The target is a bacterial protein annotated as containing a putative thiamin/hydroxymethyl pyrimidine-binding YkoF domain. Its binding site is a mostly helical surface that mixes charged and nonpolar side chains, and the binder is a nanobody.

Target sequence: MLITAQFSIYPLKVENYGDYVYDTVRIVKSFGLDVTVGPTSSVTYGDSELIFKAFNEVMRQFEGKVHFVFVITLSNACPKP

Starting nanobody: DVQLQASGGGSVQAGGSLRLSCVASQNISDFDSVGWYRQVPGSQRERVALIVFGITLFAGSVEGRFTISRDNAKNSIYLQMNNLKPEDSAVYYCRASSDDEYWGQGTQVTVSS

The two are predicted to dock like this:
Amino acid sequence: MLITAQFSIYPLKVENYGDYVYDTVRIVKSFGLDVTVGPTSSVTYGDSELIFKAFNEVMRQFEGKVHFVFVITLSNACPKP
Amino acid sequence: DVQLQASGGGSVQAGGSLRLSCVASQNISDFDSVGWYRQVPGSQRERVALIVFGITLFAGSVEGRFTISRDNAKNSIYLQMNNLKPEDSAVYYCRASSDDEYWGQGTQVTVSS
């Protein structure tokens, strides 16, 4: 189903915080999803199965490298961009 | 500056096969995502097949009929299209992305019944 996902990642106990934020956006874009980067979070829109695969890849790439909080808000009520 | 050149399109009867090629101007192992999209006039460009972080993704309408591969030595990405249907007719574009997104010029595929 088509959804909007707002997401932000919060790496814990690292000096290179910005590298993980940058990588999160790059990984999502690599799945062919457009990402609008905002001051406190990012937004993507598309098929839910594809978006969850992208988010799972983000978590998989950070597993064993950094502890994080990944905040995700999903809606099917937003208009198409 | 990355350039992608797509080729291998043409006309074929339904049930036939075509192989598309895309040659990149730099090492394709440098990209996070490589693959193919297609577009019919009046519609949005749609994903056909991608290789992204070692994960192969296909559109549901082509799964089981198309395969995607890469040859790093030739800087090439291939789309093997089998059991072609008239609804597969489109302009096919190769795509590569890392920090930036790059597109080829496109190659026409026409499938007649």
């Amino acid at each position: 189903m088509l959804i909007t996902a707002q997401f932000s990642i919060y790496p814990l106990k690292v000096e290179n915080y910005g590298d993980y934020v940058y990588d999160t956006v790059r990984i999502v874009k690599s799945f062919g999803l457009d990402v609008t980067v905002g001051p406190t979070s990012s937004v993507t829109y598309g098929d839910s199965e594809l978006i969850f695969k992208a988010f799972n890849e983000v978590m998989r790439q950070f597993e064993g490298k950094v502890h994080f909080v990944f905040v995700i808000t999903l809606s099917n009520a937003c208009p198409k961009p | 500056d990355v350039q992608l050149q797509a080729s291998g399109g043409g006309s074929v009867q339904a049930g036939g096969s075509l192989r598309l090629s895309c040659v990149a101007s730099q090492n394709i192992s440098d990209f996070d995502s490589v693959g193919w999209y297609r577009q019919v006039p009046g519609s949005q460009r749609e994903r056909v097949a991608l290789i992204v972080f070692g994960i192969t993704l296909f559109a549901g309408s082509v799964e089981g009929r198309f395969t995607i591969s890469r040859d790093n030595a030739k800087n090439s990405i291939y789309l093997q299209m089998n059991n072609l249907k008239p609804e597969d007719s489109a302009v096919y574009y190769c795509r590569a992305s890392s920090d930036d997104e790059y597109w080829g010029q496109g190659t026409q595929v026409t499938v007649s019944s």

All structures and binding effects described here are computed, not measured. Numbering runs sequentially along each chain, without an antibody numbering scheme.

At the start, the nanobody's CDR1 loop meets target R26 and S30, CDR2 lies around target F31, and CDR3 reaches target Y22 and K29. Each round mutates the baseline, meaning the best nanobody so far, and is judged against it.

Problem: Round 1 combines L50Y and F53L in CDR2. Binder L50 grazes target S30 and F31, while binder F53 rests against target I27, S30, F31, E57 and Q61. What do these mutations do?

Solution: They are expected to hurt greatly, and the baseline stays. The variant has no reliable pose, so contacts cannot explain the loss, and neither mutation can be singled out.

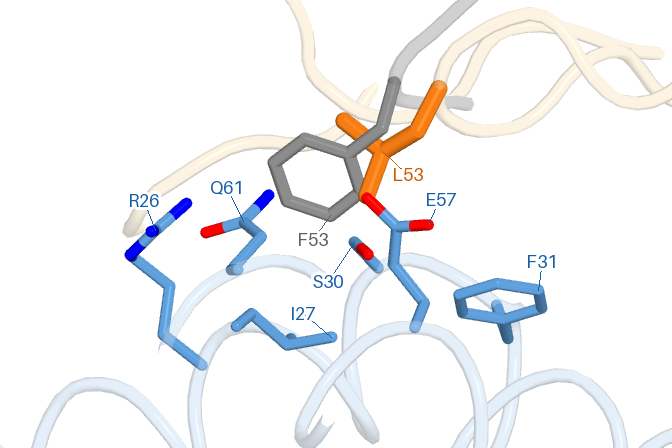
F53L is shown with the old side chain gray, the new one orange, and target residues, including I27, F31 and E57, blue. These views use one predicted model apiece and draw its polar contacts as dashes; the text goes by what most predictions agree on, which may be fewer bonds.

Problem: Round 2 makes F53S alone, putting a small polar group in place of the ring that meets target I27 and F31. How does it fare?

Solution: This mutation is expected to hurt and is dropped. Its pose is uncertain, but serine plausibly leaves the nonpolar patch uncovered.

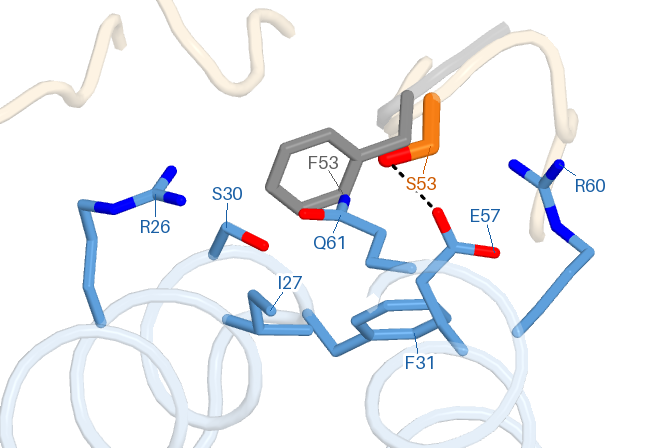
F53S appears beside target I27, F31, E57 and Q61.

Problem: Binder D32, in CDR1, forms a salt bridge with target R26. What follows when D32E lengthens the side chain?

Solution: Little difference is expected, so the baseline keeps aspartate. Glutamate preserves the bridge, and binder L50 settles against target F31. The position seems to tolerate extra length without profiting from it.

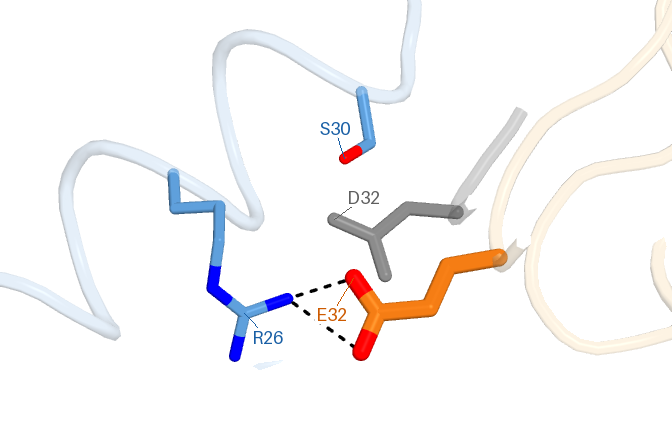
D32E is drawn with target R26 and S30.

Problem: Round 4 pairs F53N with L57Y in CDR2. Both original residues touch target F31, with binder F53 also covering the surrounding patch. What is the effect?

Solution: The pair is expected to hurt and is set aside. Binder N53 only brushes target E57 and Q61, while binder Y57 hydrogen-bonds to target D47 and leans on target L50 and K53. Binder R47, L50 and I55 gain contacts, but binder D99 loses its hydrogen bond to target Y22. The additions apparently cannot offset the losses.

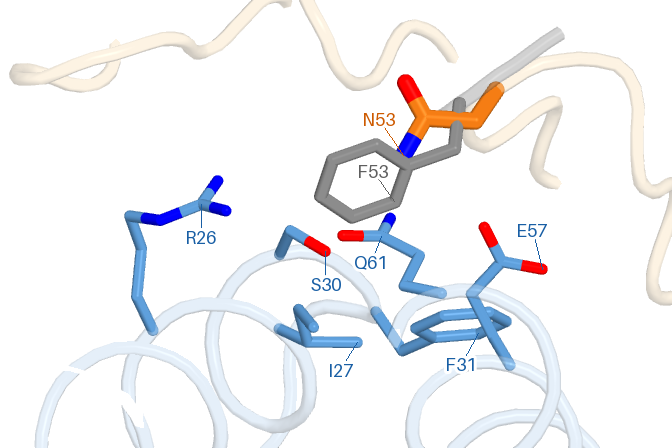
F53N is shown near target F31, E57 and Q61.

Problem: Binder V52, in CDR2, sits against target S30 and F31. How does V52K compare?

Solution: Lysine is expected to hurt severely, so valine stays. No dependable pose emerges, though a long, charged side chain probably fits poorly against the target's phenyl ring.

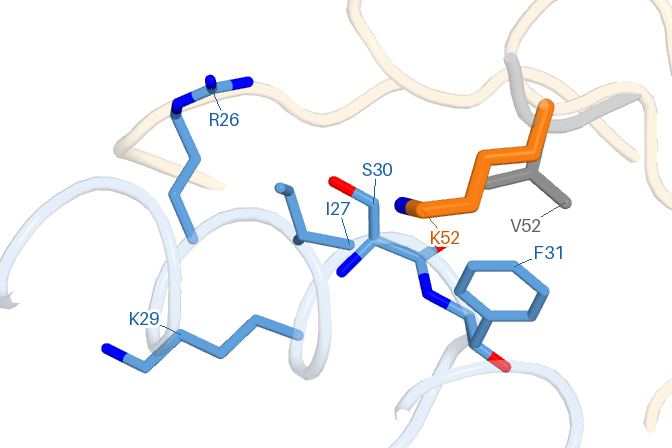
V52K is laid onto the baseline's pose beside target S30 and F31.

Problem: Round 6 makes R95A and D99E in CDR3. Binder R95 hydrogen-bonds to the backbone of target K29, and binder D99 to target Y22. What happens?

Solution: Together they are expected to be neutral, and neither is kept. Binder A95 has no stable contact, binder E99 makes a backbone hydrogen bond with target Y22, and binder L57 reaches target L50. The arginine's bond may be worth little, although paired mutations can mask each other.

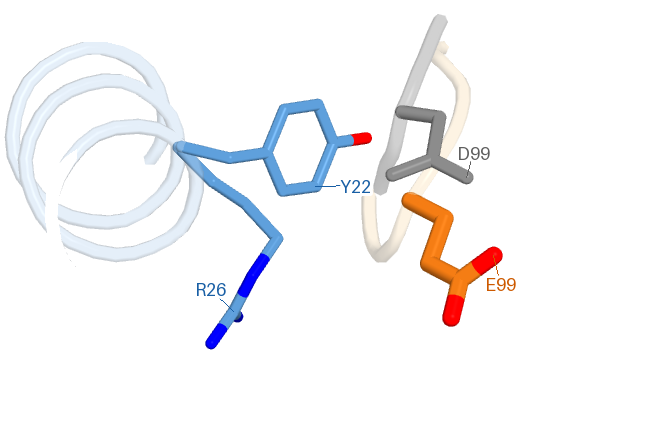
D99E appears with target Y22 and R26.

Problem: Round 7 makes F53N by itself, replacing the ring against target I27 and F31 with an amide. What is the result with binder L57 unchanged?

Solution: Asparagine alone is expected to hurt and is discarded. The pose is unreliable, but the outcome suggests that losing the ring could account for round 4.

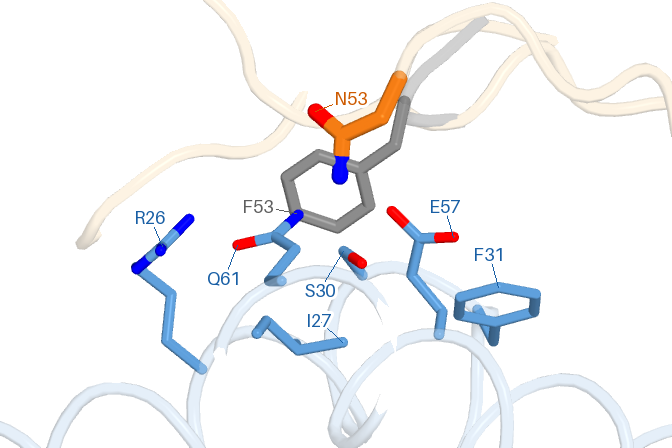
F53N is drawn among target I27, S30, F31 and Q61.

Problem: F53M offers the same target patch, from I27 across to Q61, a flexible nonpolar side chain. How does it compare with phenylalanine?

Solution: It too is expected to hurt, leaving the baseline in place. Without a trustworthy pose the reason is tentative, but the ring's broad, rigid shape may matter beyond its hydrophobicity.

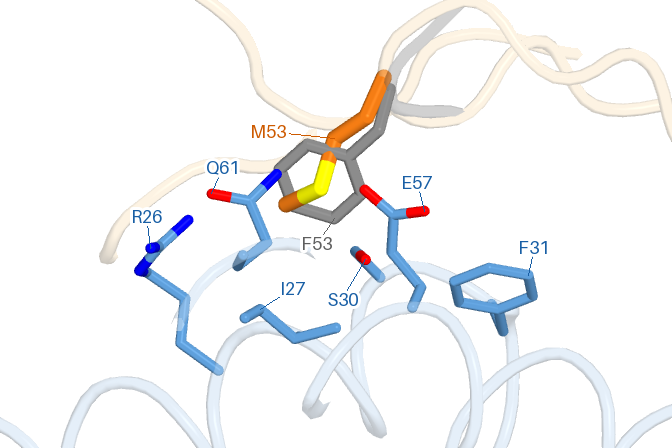
F53M is shown with target I27, F31, E57 and Q61.

Problem: In round 9, D99G removes the side chain of the CDR3 residue that hydrogen-bonds to target Y22. What does that do?

Solution: The mutation is expected to help and enters the baseline. Binder G99 only skims target R26 and K29, so new contacts do not explain the gain. Perhaps stripping water from an acid here costs more than its hydrogen bond repays.

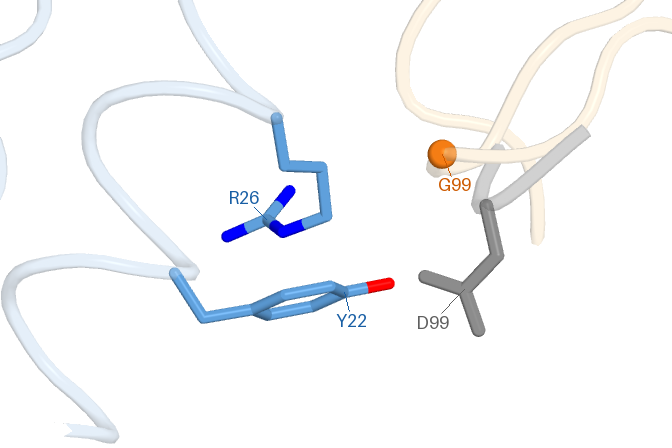
D99G appears beside target Y22 and R26.

Problem: Round 10 combines D32N and L50F. Binder D32 pairs with target R26, while binder L50 lightly touches target S30, F31 and G32. How does the variant fare?

Solution: The combination is expected to hurt and is not carried forward. Binder N32 trades the salt bridge for a hydrogen bond to target S30, binder F50 meets target F31, and binder R47 touches target L50. Either the amide or the bulkier ring could be responsible.

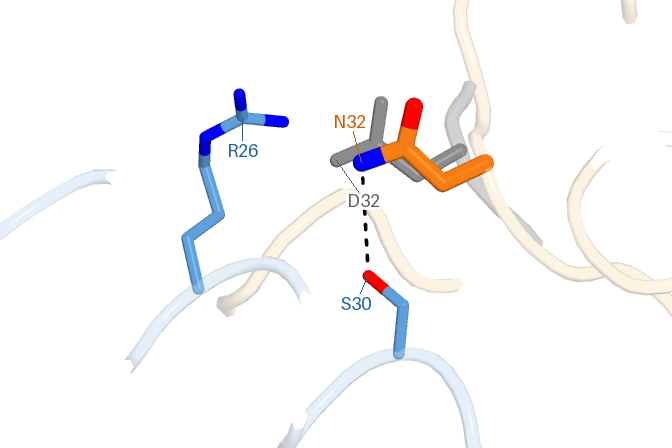
D32N is drawn with target R26 and S30.

Problem: Binder F53 still covers target I27, S30, F31, E57 and Q61. What comes of trimming it to a methyl group with F53A?

Solution: Trimming is expected to hurt, so phenylalanine remains. Binder A53 retains only the contact with target E57. Although binder L50 now presses on target F31, that probably cannot replace the ring's coverage.

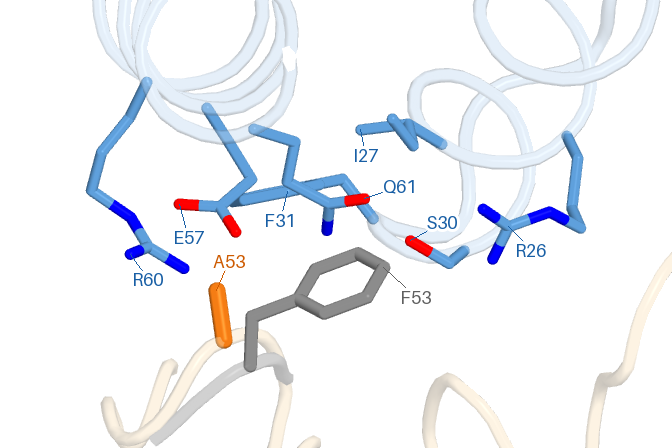
F53A is shown near target I27, F31, E57 and Q61.

Problem: D32L replaces the CDR1 acid that bridges to target R26 with a similarly sized nonpolar residue. What is the consequence?

Solution: Predicted binding is about unchanged, and the baseline stands. Binder L32 lies against target R26 and S30, binder L50 gains contact with target F31, and binder F53 loses target S30. Nonpolar packing seems able to substitute for the salt bridge.

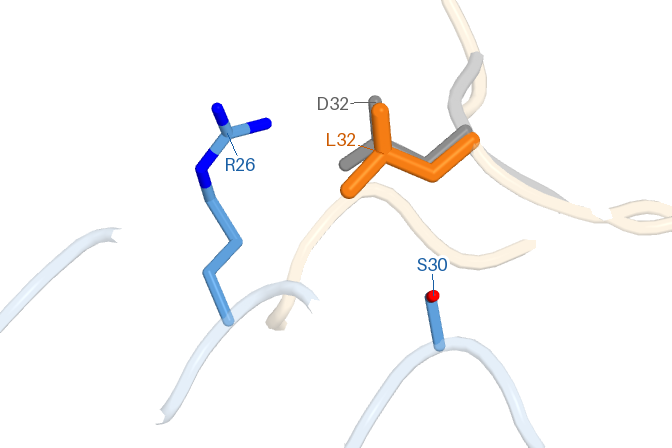
D32L appears alongside target R26 and S30.

Problem: Round 13 makes G99Y and E101S in CDR3. Binder G99 grazes target R26 and K29, while binder E101 has no lasting target contact. What do the two do together?

Solution: They are expected to help, and both join the baseline. Binder Y99 spreads over target Y22, V25 and R26 and makes a backbone hydrogen bond with target K29. Binder L50 also engages target F31, while binder S101 remains without a steady partner. The new ring is a likely contributor, but removing the nearby negative charge may matter too.

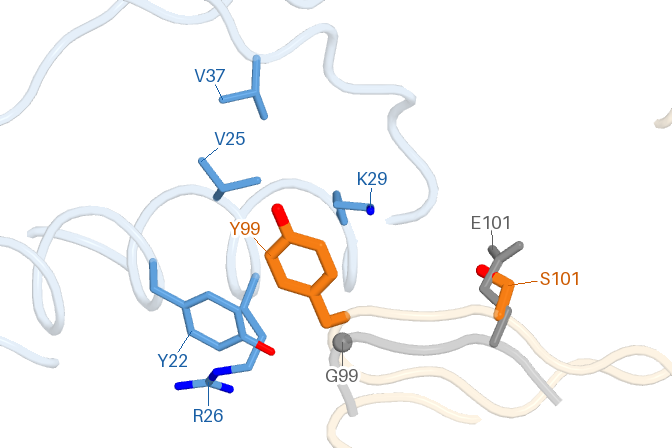
G99Y and E101S are shown with target Y22, V25, R26 and K29.

Problem: Binder R95 still hydrogen-bonds to the backbone of target K29. What happens when R95I puts a branched hydrocarbon there?

Solution: No real change is expected, so arginine stays. Binder I95 makes no persistent contact, and binder L50 and L57 lose their packing against target F31 and K53, respectively. As in round 6, the hydrogen bond appears dispensable.

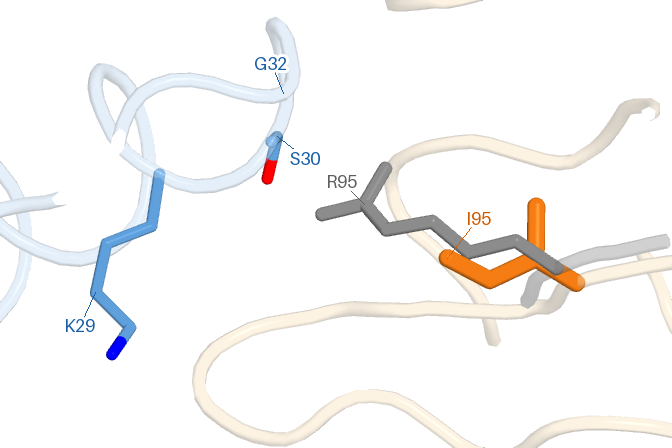
R95I is drawn near target K29, S30 and G32.

Problem: Binder S97, in CDR3, makes only glancing contact with target K29 and S30. How does S97L fare?

Solution: Leucine is expected to help and becomes part of the baseline. It rests on target S30, as binder D32 now does, and binder Y99 adds packing against target K29. Binder R95 loses its hydrogen bond, and binder I55 loses contact with target F31. A closer fit along the helix probably outweighs those losses.

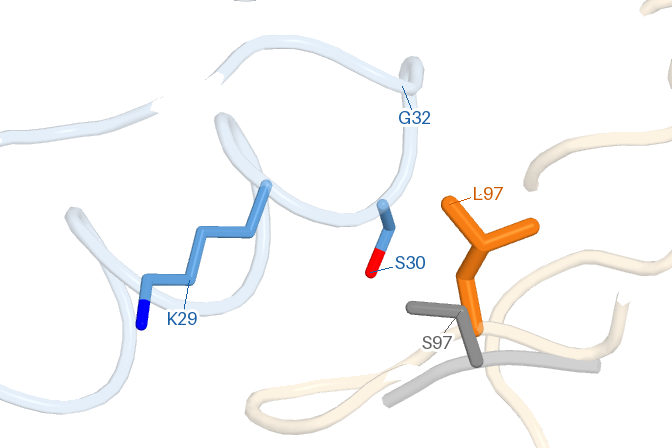
S97L appears with target K29, S30 and G32.

Problem: Binder Y99 covers target Y22, V25, R26 and K29, with a backbone hydrogen bond to that lysine. What is the effect of Y99E?

Solution: Glutamate is expected to hurt greatly, and tyrosine is retained. Binder E99 scarcely reaches target Y22. Binder D32 loses its packing on target R26 and S30 and its hydrogen bond to the latter, though binder I55 regains target F31. Despite its positive charges, this patch seems to prefer an aromatic surface to an acid.

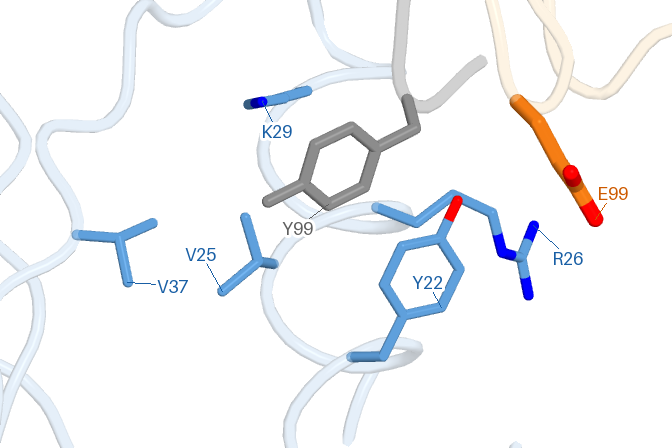
Y99E is shown beside target Y22, V25, R26 and K29.

The best design carries S97L, D99Y (by way of glycine) and E101S, and is predicted to be far better than the start.

Final nanobody: DVQLQASGGGSVQAGGSLRLSCVASQNISDFDSVGWYRQVPGSQRERVALIVFGITLFAGSVEGRFTISRDNAKNSIYLQMNNLKPEDSAVYYCRALSYDSYWGQGTQVTVSS

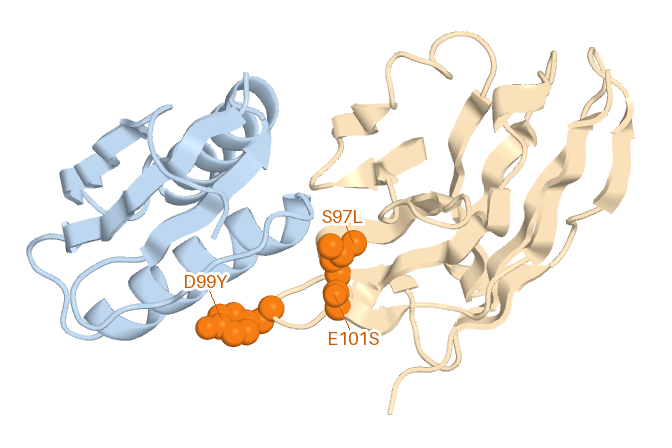
The final complex shows the target in pale blue and the binder in pale orange, with side chains that differ from the start as orange spheres.

The predictions favor a binder with two aromatic anchors. Phenylalanine at binder position 53 covers target I27, S30, F31, E57 and Q61, and tyrosine at binder position 99 covers target Y22, V25, R26 and K29. Aliphatic side chains support them, with binder L50, V52 and L57 around target F31 and binder L97 on target S30.

Polar contacts appear more negotiable. Binder position 32 accepts either acid or leucine, and position 95 does not need arginine. Binder S33 keeps its hydrogen bond to the backbone of target S30, but its importance is untested. The predictions argue against small, polar or flexible replacements for binder F53, lysine at 52 and an acid at 99. Aromatic residues at binder positions 50 and 57 also warrant caution, although they appear only alongside other mutations.